Biochemist: The target is AAR022Wp from Saccharomycetaceae: MTEEPVTKKKRVEGRDGVRPSPTADEPGMPRSTLYISNLNDQVKISTLRTNLYLLFSTFGEVLRIAMSPKLRGQAFVVLSTVDEANLAMISLKDESFFGKPLRIQFSKSDMKEV

The starting antibody Fv, numbered sequentially along each chain, is: VH: QVQLQESGPGLVKPSETLSLTCTVSGGSISDDYGWWGWIRQPPGKGLEWIGSILNEGITLYNPSLKSRVTISVDTSKNQFSLKMNSMTAADTAVYYCAREELLERRRRPGRPLFAFDYWGQGTLVTVSS VL: QSALTQPPSVSGAPGQRVAISCTGSSAINIGKGGVHWYQQLPRTAPKLLIYGNSDRPSGVPDRFSGSQSGTSASLVITGLQPEDEADYFCQSYDSRLGARVFGTGTKVTVL

Structural biologist: All structures and all effects of sequence changes here are computed predictions, not measurements.

Biochemist: The first trial is heavy E56R + heavy T59A + light G98S, in CDR-H2 and CDR-L3. The starting design has no reliable placement, so its contacts are unknown. Is this variant a poorer binder?

Structural biologist: Yes, it is predicted to be poorer. It has no reliable placement either, so contacts cannot explain why.

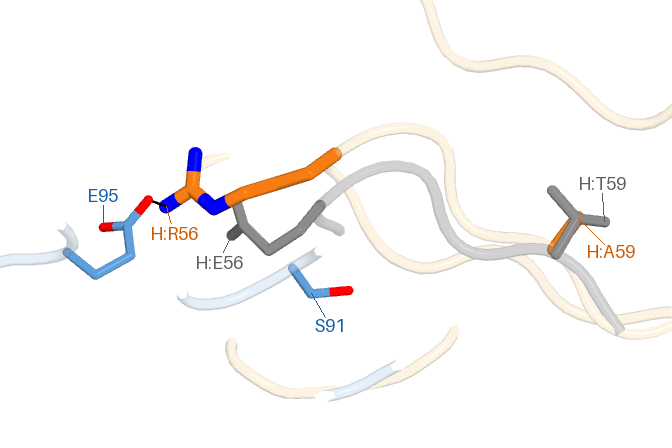
Heavy E56R + heavy T59A near target S91 and E95, with old side chains gray, new ones orange and target residues blue. In every panel, a dashed line is a polar contact in that particular model; a bond that most other predictions lack is treated as absent in the text.

Biochemist: Does binding rise after heavy L102I, in CDR-H3?

Structural biologist: No, predicted binding falls, and the placement remains uncertain.

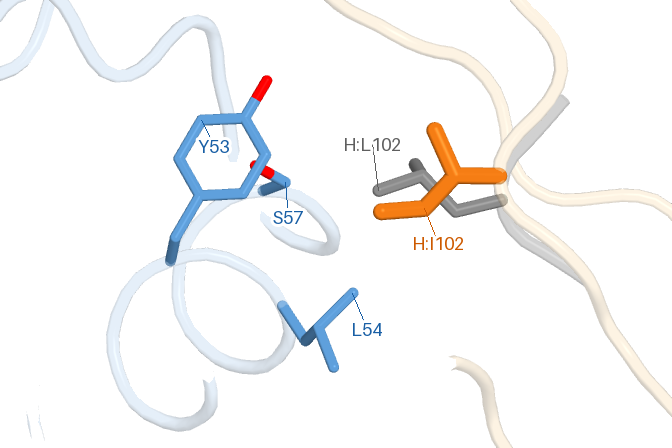
Heavy L102I with target Y53, L54 and S57.

Biochemist: Does light R100W, in CDR-L3, impair binding?

Structural biologist: Yes, modelled binding is impaired, again without trustworthy contacts to interpret. The starting design remains the template.

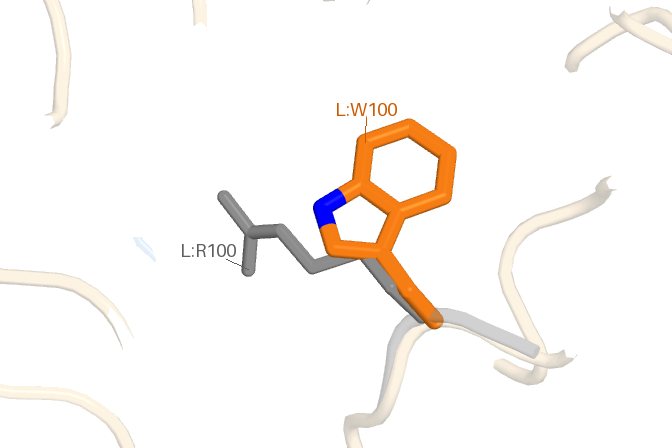
Light R100W, with no target residue close enough to draw.

Biochemist: Is heavy W35F, in CDR-H1, a poorer binder than the template?

Structural biologist: No, it is predicted to be better and becomes the template. The antibody now has a defined position, with heavy F35 against L55 on a target helix. The smaller ring probably fits this hydrophobic spot more easily.

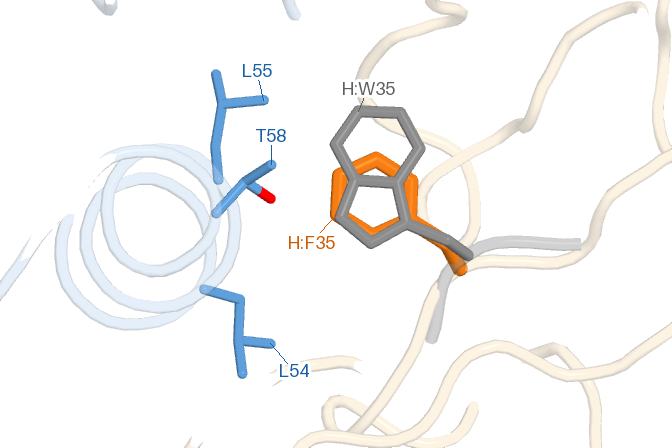
Heavy W35F with target L54, L55 and T58.

Biochemist: Heavy F114, in CDR-H3, rests against target L54, S57 and T58. Does binding rise after F114L?

Structural biologist: No, it falls in the prediction, and the placement becomes uncertain. Leucine may not cover this stretch of helix as a broad aromatic ring does.

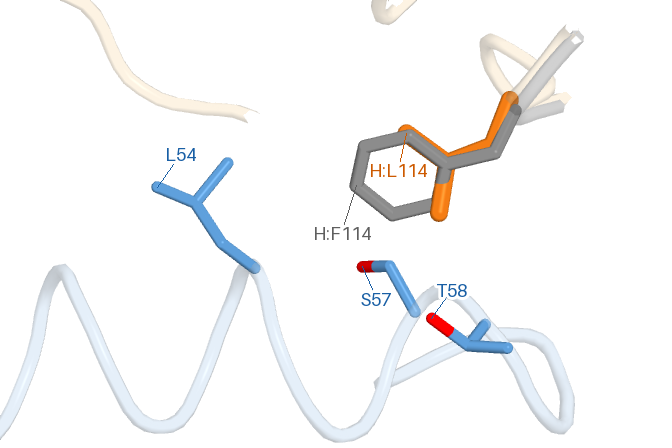
Heavy F114L with target L54, S57 and T58.

Biochemist: Heavy G57, in CDR-H2, makes a backbone-to-backbone hydrogen bond with target F98. Does G57M impair binding?

Structural biologist: Yes, predicted binding is badly impaired, and the defined position is lost. With the backbones so close, there is probably no room for a long side chain.

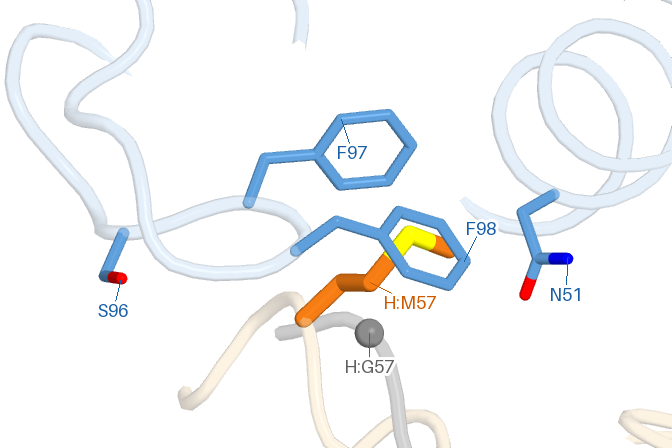
Heavy G57M with target N51, S96, F97 and F98.

Biochemist: And heavy G57A, replacing that same glycine: is it a poorer binder?

Structural biologist: No, it is predicted to be far better and becomes the template. Alanine keeps the hydrogen bond and nestles against target N51, F97 and F98. A methyl group seems to fill a space too small for methionine, and may also steady the loop.

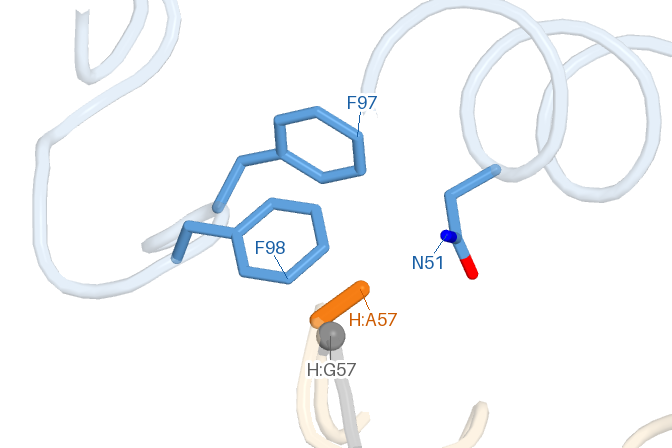
Heavy G57A with target N51, F97 and F98.

Biochemist: Heavy P112, in CDR-H3, leans on target R11. Does binding rise after P112G?

Structural biologist: No, computed binding falls. Glycine only grazes target S57. Heavy E104 loses its salt bridge to target R11, and heavy R111 its hydrogen bond to the target S57 backbone, although heavy R108 gains a salt bridge to target E61. Proline's rigidity probably helps organize this loop.

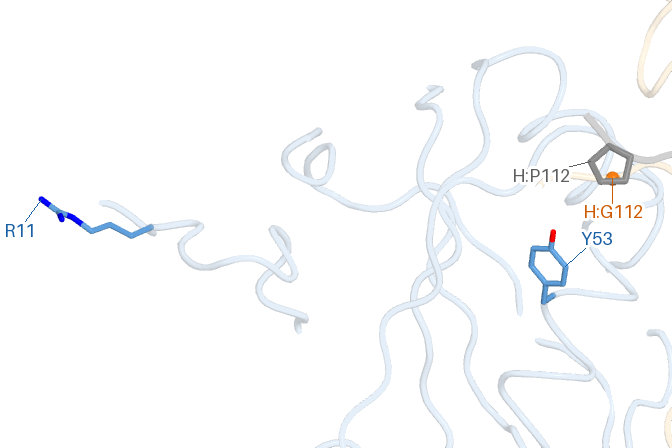
Heavy P112G with target R11 and Y53.

Biochemist: Its neighbour, heavy R111, hydrogen-bonds to the backbone of target S57 and G60 and lies against G60 and E61. Does R111K impair binding?

Structural biologist: Yes, the prediction shows impairment. Lysine forms a salt bridge with target E61 but loses both backbone bonds, and the loop's contacts with target R11 disappear. Charge alone seems insufficient: arginine's forked tip can reach several carbonyls at the helix end.

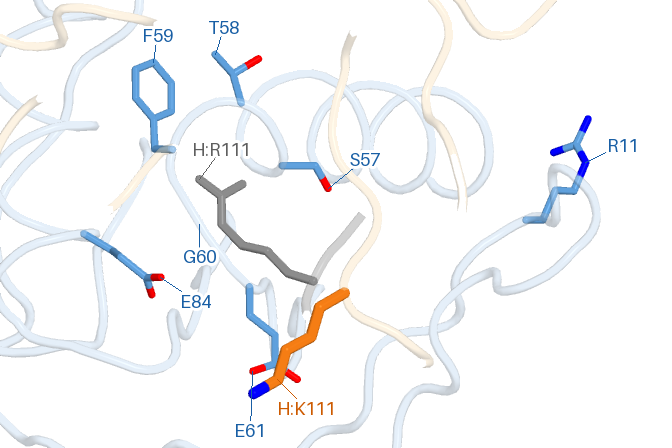
Heavy R111K with target R11, S57, G60 and E61.

Biochemist: Next is heavy L54I + heavy L60F + heavy G110Q. In CDR-H2, heavy L54 touches target N51, L54 and L55, and heavy L60 touches target E95. In CDR-H3, G110 brushes target R11. Is the variant a poorer binder?

Structural biologist: Yes, far poorer by prediction, with no dependable placement. Reshaping either leucine could spoil a close fit, but no single substitution can be blamed.

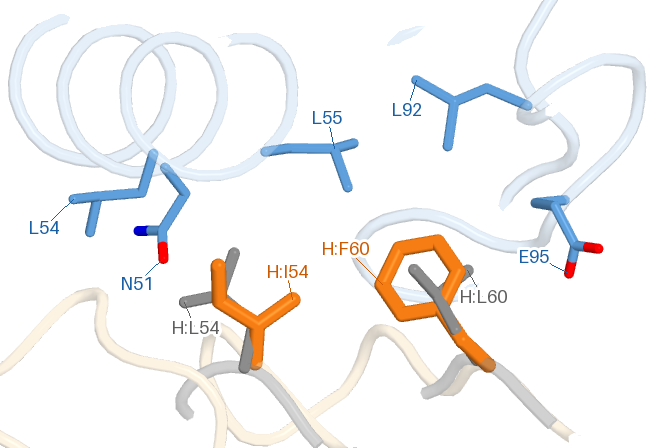
Heavy L60F + heavy L54I with target N51, L54, L55, L92 and E95.

Biochemist: Now heavy D31T + heavy F114Y + light K32R. Heavy F114 lies along target L54, S57 and T58, while the other two, in CDR-H1 and CDR-L1, make no lasting contact. Does binding rise?

Structural biologist: Yes, predicted binding rises, and all three enter the template. Heavy Y114 keeps the ring's contacts and adds a hydrogen bond to the target L54 backbone. Light R32 forms a salt bridge with target D83, while heavy T31 still has no regular partner. Either new interaction could help, but this trial cannot separate them.

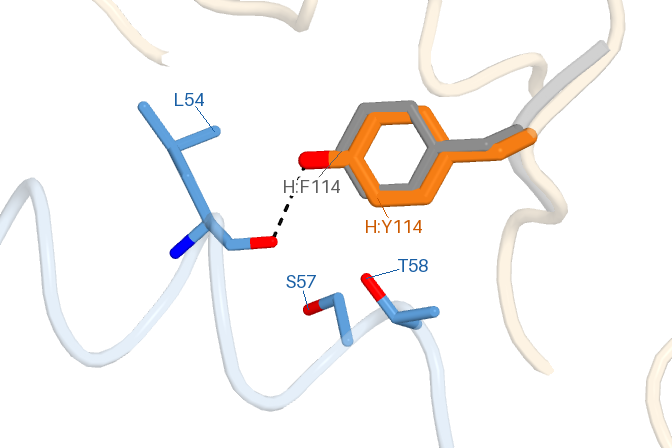
Heavy F114Y with target L54, S57 and T58.

Biochemist: Light Y93, in CDR-L3, touches target F59 and hydrogen-bonds to target S91. Does Y93F impair binding?

Structural biologist: No, predicted binding is left intact, and the template stays. Phenylalanine gives up the hydrogen bond but touches target F59 and L87. The ring appears to matter more than the hydroxyl, or the added hydrophobic contact compensates.

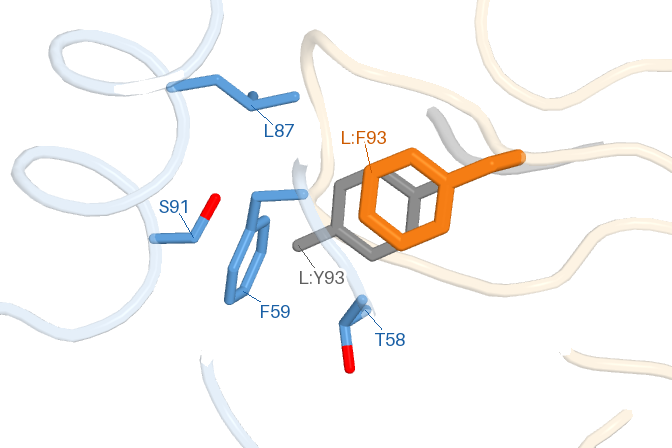
Light Y93F with target T58, F59, L87 and S91.

Biochemist: Heavy E104, in CDR-H3, has no persistent contact in this template. Is E104Q a poorer binder?

Structural biologist: No, it is predicted to be equivalent. Glutamine finds no partner either, so the charge seems dispensable now.

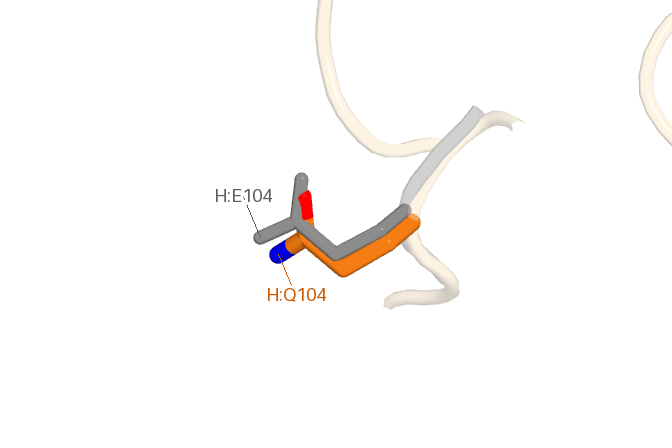
Heavy E104Q, with no target residue close enough to draw.

Biochemist: Heavy T59, in CDR-H2, only skims target E95. Does binding rise after T59Y?

Structural biologist: No, it stays flat in the prediction. Tyrosine makes the same glancing contact, so its extra bulk probably goes unused.

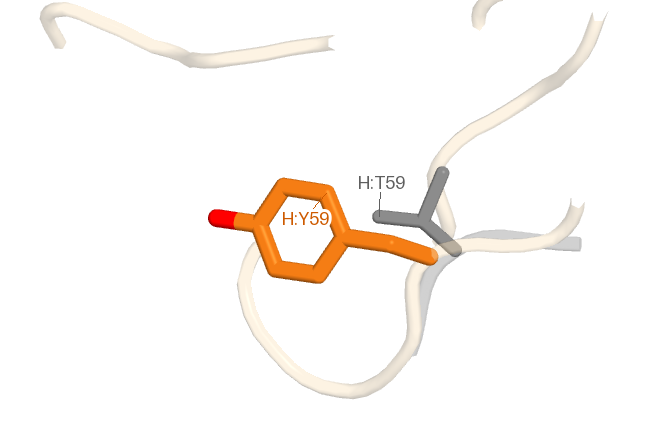
Heavy T59Y, with no target residue close enough to draw.

Biochemist: Consider heavy Y33N + heavy R108H + light Y93F. Heavy Y33, in CDR-H1, touches target T50 and L54, heavy R108 has no stable contact, and light Y93 meets target F59 and S91. Does this impair binding?

Structural biologist: No, modelled binding is about the same, so the template stands. Heavy N33 retains only target L54, heavy H108 stays unengaged, and light F93 touches target T58, F59 and L87. Heavy R111 trades its target S57 hydrogen bond and G60 packing for a salt bridge to E61. These positions look tolerant, though gains and losses could cancel.

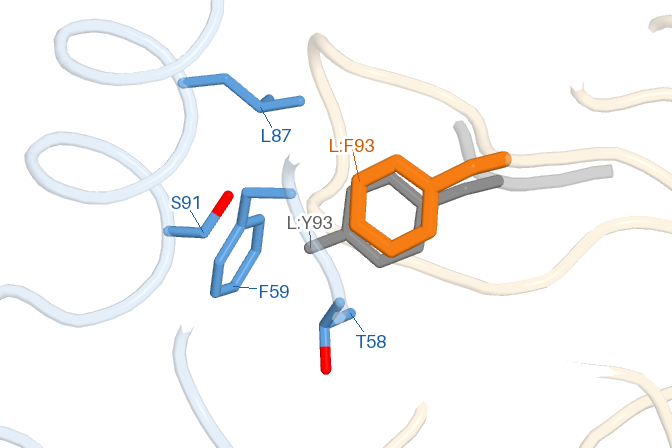
Light Y93F with target T58, F59, L87 and S91.

Biochemist: Light R32 has that salt bridge to target D83. Is the reversion, R32K, a poorer binder?

Structural biologist: No, it is predicted to be equivalent, although lysine hardly reaches D83. Arginine stays in the template, but its bridge seems to add little. That points to heavy F114Y for the earlier gain, though it is never separated from heavy D31T.

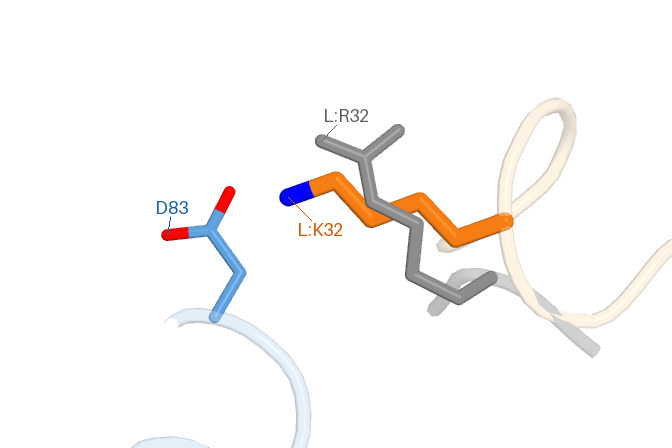
Light R32K with target D83.

Biochemist: Take heavy Y33P + heavy A57S + heavy I58F. Heavy Y33 touches target T50 and L54, and heavy A57 sits against target N51, F97 and F98. Heavy I58, also in CDR-H2, contacts target L55, S96 and F97. Does binding rise?

Structural biologist: No, predicted binding falls. Heavy P33 keeps only target L54. Heavy S57 retains alanine's contacts and adds a hydrogen bond to target N51, while heavy F58 additionally reaches target L92 and E95. But the antibody shifts, parting heavy L60 from target E95 and light Y93 from target F59. Local gains may cost fit elsewhere, though the responsible substitution is unclear.

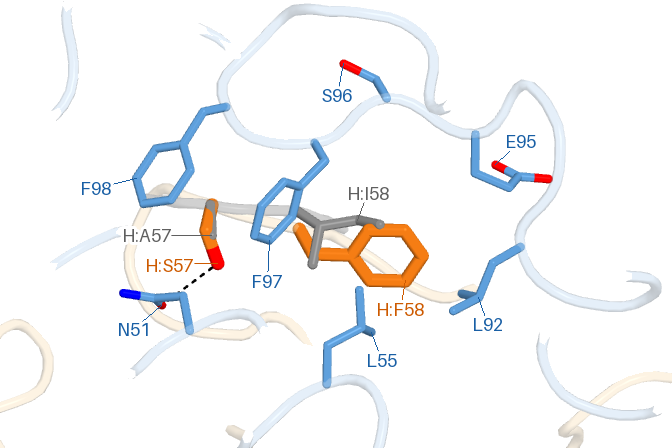
Heavy A57S + heavy I58F with target N51, L55, L92, E95, S96, F97 and F98.

Biochemist: Which design is best overall?

Structural biologist: The template carrying heavy D31T + heavy W35F + heavy G57A + heavy F114Y + light K32R. It has a confidently modelled interface and is predicted to bind far better than the start: VH: QVQLQESGPGLVKPSETLSLTCTVSGGSISTDYGFWGWIRQPPGKGLEWIGSILNEAITLYNPSLKSRVTISVDTSKNQFSLKMNSMTAADTAVYYCAREELLERRRRPGRPLYAFDYWGQGTLVTVSS VL: QSALTQPPSVSGAPGQRVAISCTGSSAINIGRGGVHWYQQLPRTAPKLLIYGNSDRPSGVPDRFSGSQSGTSASLVITGLQPEDEADYFCQSYDSRLGARVFGTGTKVTVL

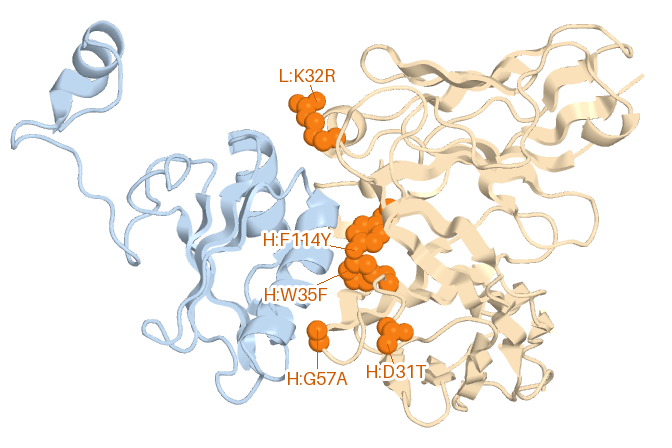
The final complex, with the target pale blue, the binder pale orange and side chains that differ from the start as orange spheres.

Biochemist: What does this target want from a binder?

Structural biologist: The predictions favor close-fitting, largely hydrophobic coverage of the target helix around L54, L55 and T58. That means phenylalanine at heavy 35 and an aromatic ring at heavy 114, where tyrosine can also bond to the backbone. Heavy L54, I58 and L102 complete the packing.

Beside target F97 and F98, they favor alanine at heavy 57, filling a small space while keeping the backbone hydrogen bond. At the helix end, they favor arginine at heavy 111 for backbone bonding, with proline at heavy 112. Either tyrosine or phenylalanine at light 93 suits target F59.

They disfavor a long side chain at heavy 57, tryptophan at heavy 35, leucine at heavy 114, lysine at heavy 111 and glycine at heavy 112. Reshaping several CDR-H2 contacts together also looks risky, while peripheral changes at heavy 104 or light 32, or a larger ring at heavy 59, offer little predicted gain.